# Reshaping a minibinder against MbpA

A phenylalanine sits at the middle of a long, mostly hydrophobic helical surface on the target, the mobilization protein MbpA from Wenyingzhuangia. A 63-residue minibinder lays two helices across this surface, with side chains from both meeting at the aromatic ring. All structures and binding effects described here are computed predictions rather than measurements.

Target sequence: MKNYRIEIRVSLYERKLIKKNAELCGLSVSEFCRRSVNNQKIIERFTDEQIELYKSLLQYHHHFQRIGNMFSKNNPSLSLEVRELANQFKEHLKGFN

Starting binder: SIPEIIRLAKEFGKALKEFIRVYKEGGPDAMSKMEAIAYKMVRIIRKLVKALSETFGVDVSNQ

The predicted pose of the binder on its target:
């Protein structure tokens, strides 16, 4: 007799991954989650180390962009390269969300 | 990979600290030194972007 429910919030990306993995196993999402818990160690999406890494990378993106601005007159090509790359870096950091 | 991203992040942090140190000290060679460090930082960030893409396989165009 099952009388209890566990509810979790997930990102859109996490939801897609969970659904895809359950589909590959031929299981419902609920059954996939239950078996994953029973058959393996807890799978952390982000450890404390990975969370601190993300925070550090965000700070680095800000500093890198500011450094590029410092060269706008003295080395405009470097300044442009830094700013464009800083934007690319920021977009890839969204993968941690 | 996550270990590679951590290693590259540490390398960038070291370069950033050196950039700031040179900026604060100043002197006749400060701008040249900061420029050299900035080019090193560009190389590290390009590797980080590649490592993030390979590790997560997600970019803005897929959102």
């Amino acid at each position: 007799m099952k009388n209890y429910r566990i509810e979790i919030r997930v990102s859109l990306y996490e939801r897609k991954l969970i659904k895809k993995n359950a589909e590959l196993c031929g299981l419902s999402v609920s059954e996939f989650c239950r078996r994953s818990v029973n058959n393996q160690k807890i799978i952390e999406r982000f450890t404390d180390e990975q969370i601190e890494l993300y925070k550090s990378l965000l700070q680095y993106h800000h500093h890198f962009q500011r450094i590029g601005n410092m060269f706008s007159k003295n080395n405009p090509s470097l300044s442009l390269e830094v700013r464009e790359l800083a934007n690319q870096f920021k977009e890839h950091l969204k993968g941690f969300n | 990979s996550i270990p590679e991203i951590i290693r590259l992040a540490k390398e960038f942090g070291k370069a950033l600290k050196e950039f700031i140190r040179v900026y604060k000290e100043g002197g006749p060679d400060a701008m040249s030194k900061m420029e050299a460090i900035a080019y090193k930082m560009v190389r590290i960030i390009r590797k980080l972007v590649k490592a993030l893409s390979e590790t997560f396989g997600v970019d803005v165009s897929n959102q």

That central target residue is Phe64, initially surrounded by the binder's Phe12, Met41, Val42 and Ile45. The target surface extends toward Ile67 and Phe71 in one direction, and toward Phe89, His92 and Phe96 in the other. Each trial is compared with the working design, the best binder so far.

## Trial 1: Ser53Ala/Val60Pro/Asn62Leu

Ser53Ala/Val60Pro/Asn62Leu is expected to help, and gives the new working design. On the binder's second helix, Ala53 only grazes target His92, as serine does. In the terminal loop, Pro60 gives up valine's contact with target Glu91, while Leu62 brushes target Lys16. Binder Phe56 also gains target Gly95. These contacts explain little; alanine's preference for helices and proline's rigidity may instead steady the binder.

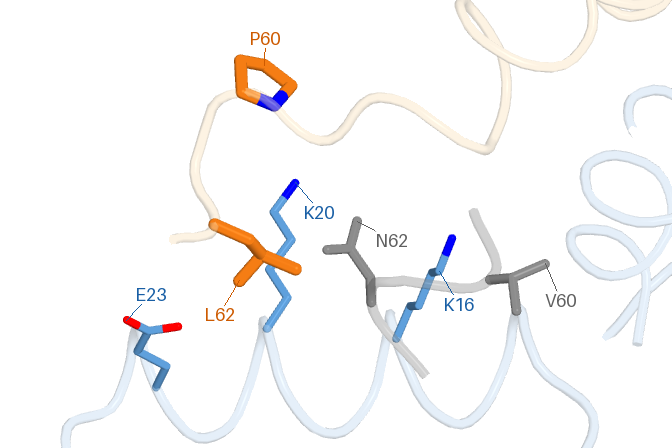
Val60Pro and Asn62Leu near target Lys16, Lys20 and Glu23, with the old binder overlaid on the new pose, old side chains gray, new ones orange and target residues blue. Throughout, dashed lines are the polar contacts of just the one model drawn; the text follows the consensus of the predictions, so the two can differ.

## Trial 2: Phe12Met/Leu48Val

Phe12Met/Leu48Val is expected to hurt considerably and is dropped. Met12, on the first helix, still meets target Tyr60 and Phe64, but has no ring to set against theirs. The shorter Val48, on the second helix, keeps target Phe89 and loses Leu57. Binder Met41 and Val42 also lose target Phe64, suggesting a looser center despite new contacts elsewhere.

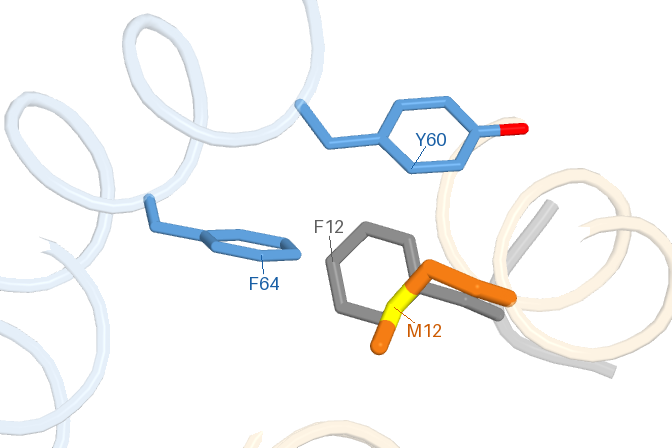
Phe12Met beside target Tyr60 and Phe64.

## Trial 3: Ile45Glu/Leu52Gln

Together, Ile45Glu/Leu52Gln are expected to hurt badly, so neither stays. In the working design, Ile45 rests against target Phe64, Leu85 and Phe89, and Leu52 against target Phe89, His92, Leu93 and Phe96. The variant cannot be placed reliably. A likely reason is the cost of stripping water from a carboxylate and an amide to bury them among mostly nonpolar groups.

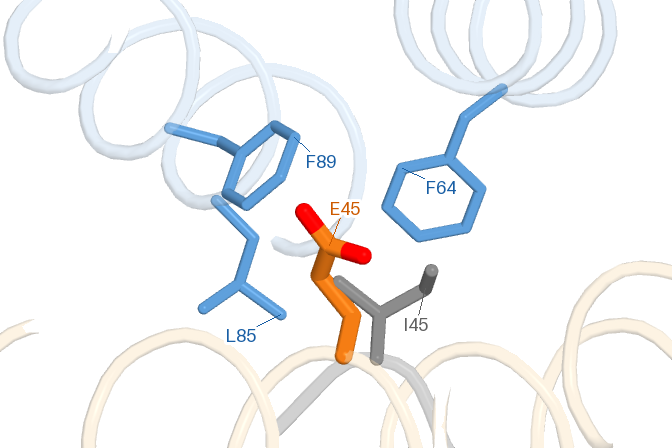
Ile45Glu with target Phe64, Leu85 and Phe89.

## Trial 4: Leu16Ser/Met31Phe/Met41Val

Leu16Ser/Met31Phe/Met41Val is set aside because it is expected to hurt greatly. Beforehand, binder Leu16 touches target Tyr60 and His63, Met31 touches target Phe71, and Met41 spans target Phe64 and Ile67. No dependable arrangement emerges afterward. Shortening positions 16 and 41 plausibly removes nonpolar cover, though the new ring at 31 could also contribute.

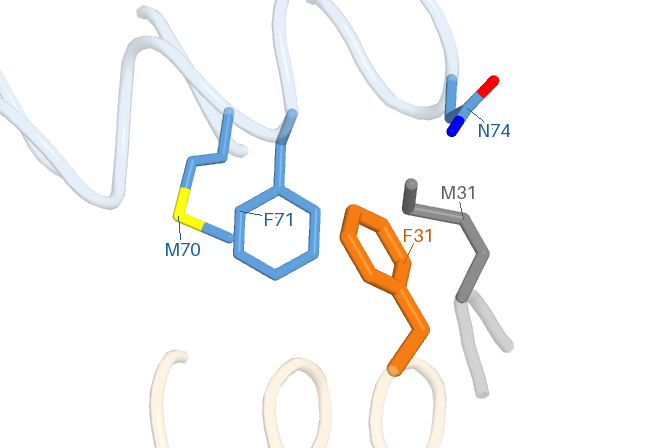
Met31Phe near target Met70, Phe71 and Asn74.

## Trial 5: Ala38Thr/Val42Ile

Ala38Thr/Val42Ile is expected to help, and both substitutions are carried forward. On the second helix, Thr38 reaches target Ile67 and Leu78 as well as alanine's partner, Phe71. Ile42 retains target Phe64, Glu81 and Leu85 and adds Val82. Slightly larger side chains appear to fill spare room, perhaps outweighing binder Tyr39's lost hydrogen bond to target Asn75. Neither can be credited alone.

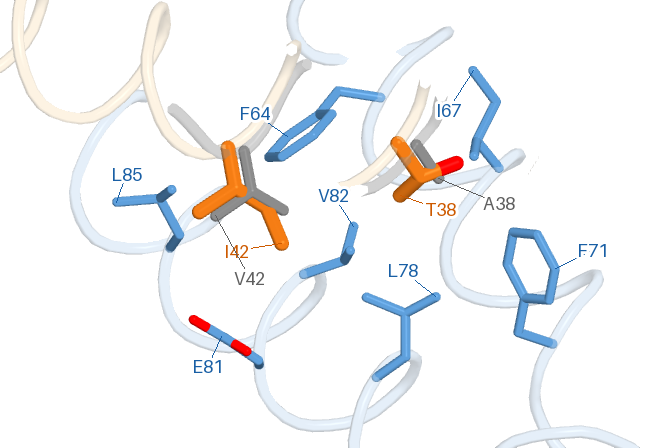
Ala38Thr and Val42Ile among target Phe64, Ile67, Phe71, Leu78 and Val82.

## Trial 6: Leu52Ile/Val58Met/Ser61Asn

Leu52Ile/Val58Met/Ser61Asn joins the working design, as it is expected to help. Ile52 keeps target Phe89, His92 and Phe96. In the loop, Met58 settles against target His92 and Gly95, where valine only skims the histidine, and Asn61 lightly touches target Gln88 and His92. Binder Asp59 and Pro60 gain backbone hydrogen bonds to target His92 and Gln88, respectively. A better-seated loop may explain the combined benefit.

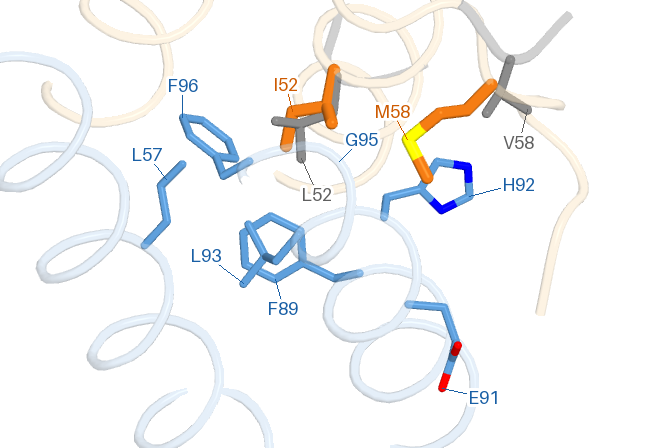
Leu52Ile and Val58Met near target Phe89, His92, Gly95 and Phe96, with the old binder overlaid on the new pose.

## Trial 7: Phe12Asp/Glu35Lys/Ile42Val

Phe12Asp/Glu35Lys/Ile42Val is expected to hurt severely and is discarded. Its placement is too uncertain to assign new contacts. Aspartate replaces the ring that meets target Tyr60 and Phe64, lysine reverses the charge beside target Asn75, and valine trims the side chain that reaches target Val82. Since earlier designs accommodate Val42, a charge facing the aromatic center is a stronger suspect, though it is not tested alone.

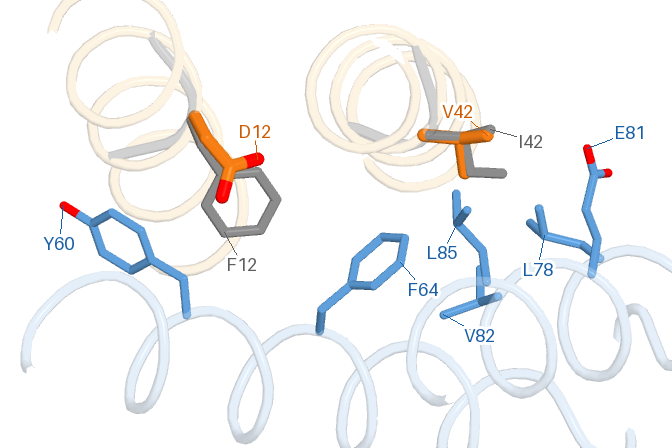
Phe12Asp and Ile42Val near target Tyr60, Phe64 and Val82, with the variant overlaid on the earlier pose.

## Trial 8: Glu35Arg/Ile42Ala

Glu35Arg/Ile42Ala is expected to make little difference, so the working design stands. Arg35, on the second helix, keeps target Phe71 but loses Leu78 and the hydrogen bond to Asn75. Ala42 retains only glancing contact with target Phe64 and Leu85. These losses do not explain the even outcome, which suggests that neither Glu35 nor Ile42 is indispensable to the binder.

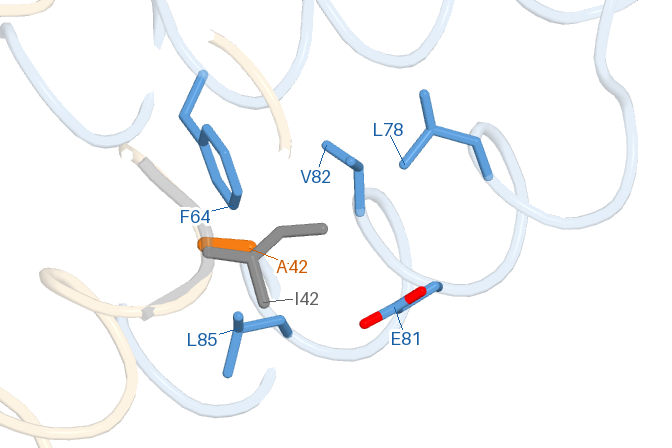
Ile42Ala facing target Phe64, Leu78, Glu81, Val82 and Leu85.

## Trial 9: Ile52Phe/Met58Thr

Ile52Phe/Met58Thr is expected to hurt substantially and is not kept. Phe52 adds target Leu57 and Leu93 to isoleucine's partners, but Thr58 lets go of target His92 and Gly95. Binder Asp59 also loses its backbone hydrogen bond. The ring may crowd the site, or threonine may be too short to seat the loop. Extra contacts at one position do not guarantee a better interface.

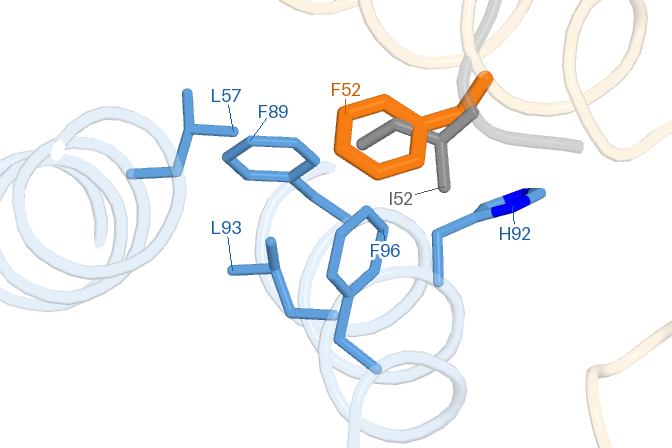
Ile52Phe among target Leu57, Phe89, His92, Leu93 and Phe96.

## Trial 10: Tyr39Arg/Phe56His

Tyr39Arg/Phe56His, expected to hurt sharply, is left behind. Arg39 touches target Leu78, as tyrosine does. Late in the second helix, His56 stays against target Gly95 and Phe96 and adds hydrogen bonds to their backbone, while binder Met58 loses target Gly95 and Leu62 loses its hold on target Glu91. New hydrogen bonds replace ones made with water, so they may not repay the loss of a hydrophobic ring.

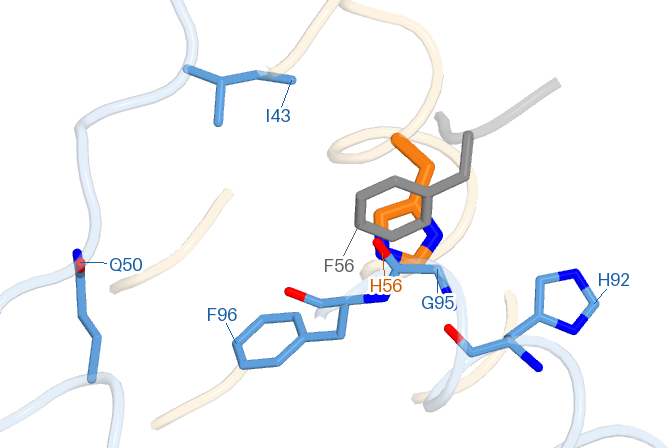
Phe56His near target His92, Gly95 and Phe96.

## Trial 11: Met31Leu/Glu35Gln/Val49Ile

With Met31Leu/Glu35Gln/Val49Ile, predicted binding is about the same, and the working design is unchanged. Leu31 keeps target Phe71 and adds Asn74. Gln35 preserves glutamate's contacts, including the hydrogen bond to target Asn75, which needs no charge. Ile49, on the second helix, adds target Leu85 to Gln88, Phe89 and His92. These conservative substitutions seem to do much the same jobs as the originals.

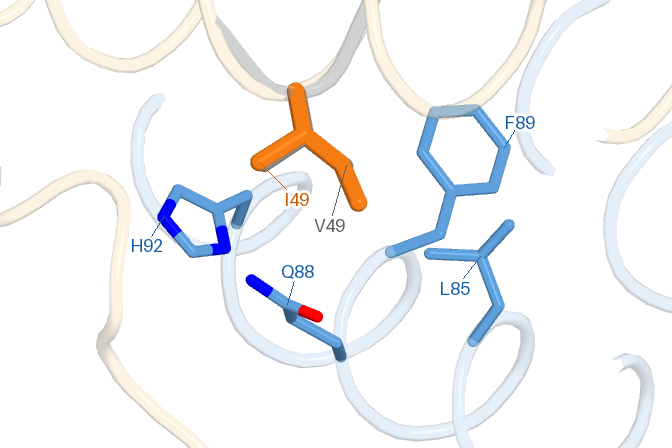
Val49Ile beside target Leu85, Gln88, Phe89 and His92.

## Trial 12: Ile5Ala/Met31Val

Ile5Ala/Met31Val is expected to hurt a great deal and is dropped. Early in the first helix, Ala5 keeps target Leu53 but no longer reaches Phe96. At the opposite end of the interface, Val31 falls short of target Phe71, which both methionine and leucine reach. Shortening the pair probably loosens both ends.

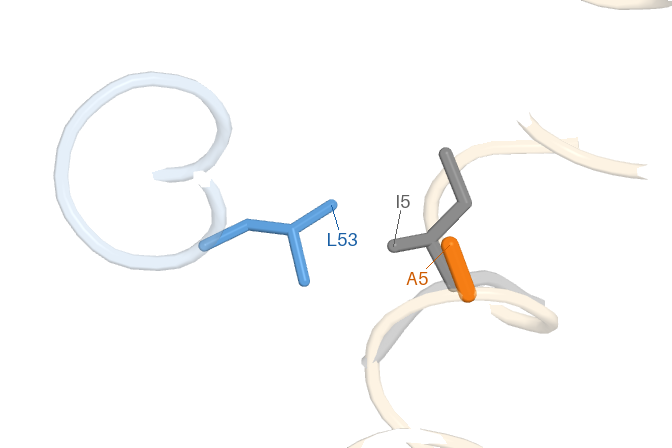
Ile5Ala beside target Leu53, with the old binder overlaid on the new pose.

## Trial 13: Met41Arg/Arg46Tyr/Pro60Asn

Met41Arg/Arg46Tyr/Pro60Asn goes no further, since it is expected to hurt heavily. No trustworthy complex results, so only the old contacts offer clues. Arg41 brings charge to a position facing target Phe64 and Ile67, Tyr46 cannot reproduce arginine's salt bridge to target Glu81, and Asn60 removes proline's rigidity beside target Gln88. Any of these could contribute.

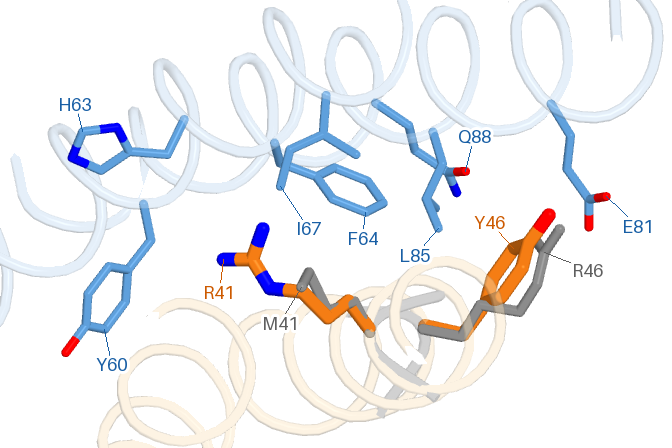
Met41Arg and Arg46Tyr near target Phe64, Ile67, Glu81 and Leu85, with the variant overlaid on the earlier pose.

## Trial 14: Leu16Gly/Asp59Asn

Leu16Gly/Asp59Asn is expected to hurt markedly and is discarded. Gly16 loses leucine's contacts with target Tyr60 and His63, whereas Asn59 preserves the backbone hydrogen bond to target His92. Farther away, binder Ile52 loses target Phe89 and His92. Glycine is the likelier cause, because it removes a side chain and tends to destabilize helices.

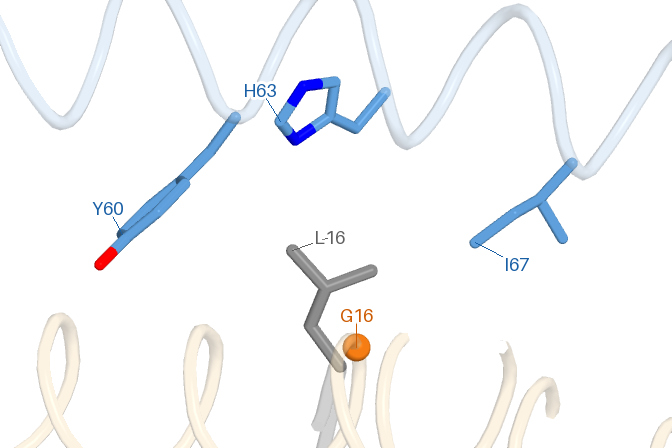
Leu16Gly opposite target Tyr60, His63 and Ile67.

## Trial 15: Met41Leu/Ile45Phe/Leu62Phe

Met41Leu/Ile45Phe/Leu62Phe is expected to hurt greatly, so the working design stays. Leu41 keeps target Phe64 but loses Ile67. Phe45 meets the same partners as isoleucine, and Phe62 trades target Glu91 for His92. Binder Leu48 and Val49 lose target Phe89 and Gln88, respectively. Every replacement is hydrophobic, which points to shape as the problem: a ring at 45 may displace its neighbors.

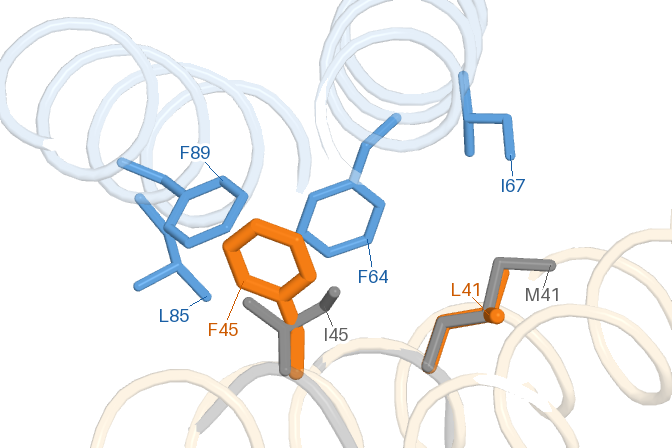
Met41Leu and Ile45Phe against target Phe64, Ile67, Leu85 and Phe89, with the old binder overlaid on the new pose.

## Trial 16: Ile42Tyr/Asp59Ser/Leu62Asp

Ile42Tyr/Asp59Ser/Leu62Asp is expected to hurt considerably and is not adopted. Tyr42 retains isoleucine's partners and Ser59 keeps the backbone hydrogen bond, but Asp62 leaves target Glu91 and only brushes Gln88. Binder Arg46 loses its salt bridge to target Glu81. Tyrosine's bulk may disturb that pairing, and the target's Glu91 may repel the new aspartate.

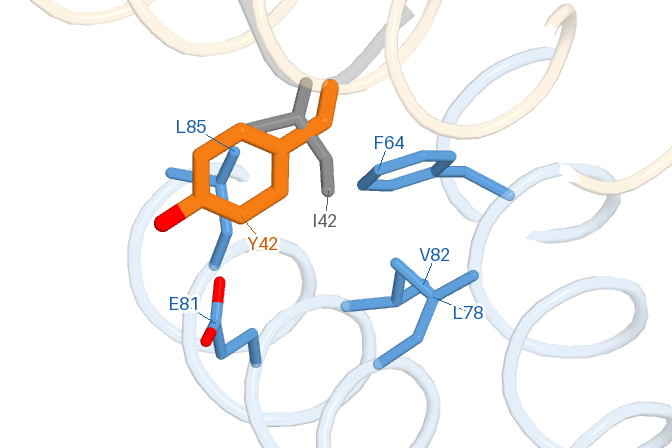
Ile42Tyr among target Phe64, Leu78, Glu81, Val82 and Leu85.

## The final design

The best design is the one from trial 6, which carries Ala38Thr/Val42Ile/Leu52Ile/Ser53Ala/Val58Met/Val60Pro/Ser61Asn/Asn62Leu. It is predicted to bind far better than the start, and its interface is modelled with confidence.

Final binder: SIPEIIRLAKEFGKALKEFIRVYKEGGPDAMSKMEAITYKMIRIIRKLVKAIAETFGMDPNLQ

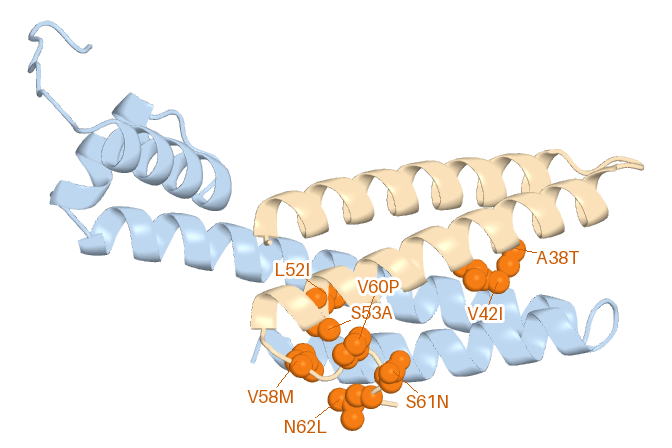
The final complex, with the target pale blue, the binder pale orange and side chains that differ from the start as orange spheres.

## What MbpA wants from a binder

The predictions favor a continuous, closely fitted hydrophobic face, although grouped substitutions make each positional preference an inference. Around target Tyr60, Phe64 and Ile67, they favor the binder's aromatic Phe12, aliphatic Leu16 and Ile45, and flexible Met41. Toward target Phe89 and Phe96, they favor binder Ile5, Leu48, Phe56 and an isoleucine or leucine at 52. Target Phe71 suits methionine or leucine at binder position 31.

Modest enlargement to Thr38 with Ile42 is favored on the binder, as are a loop seated by Met58 and backbone hydrogen bonds, and an Arg46 paired with target Glu81. Binder positions 35 and 49 allow some variation, and 42 can shrink to alanine, at least alongside Arg35.

The predictions disfavor combinations that put charged or strongly polar groups at binder positions 12, 41, 45, 52 or 56, shorten the side chains at 5, 16, 31, 48 or 58, or introduce aromatic bulk at 42, 45 or 52.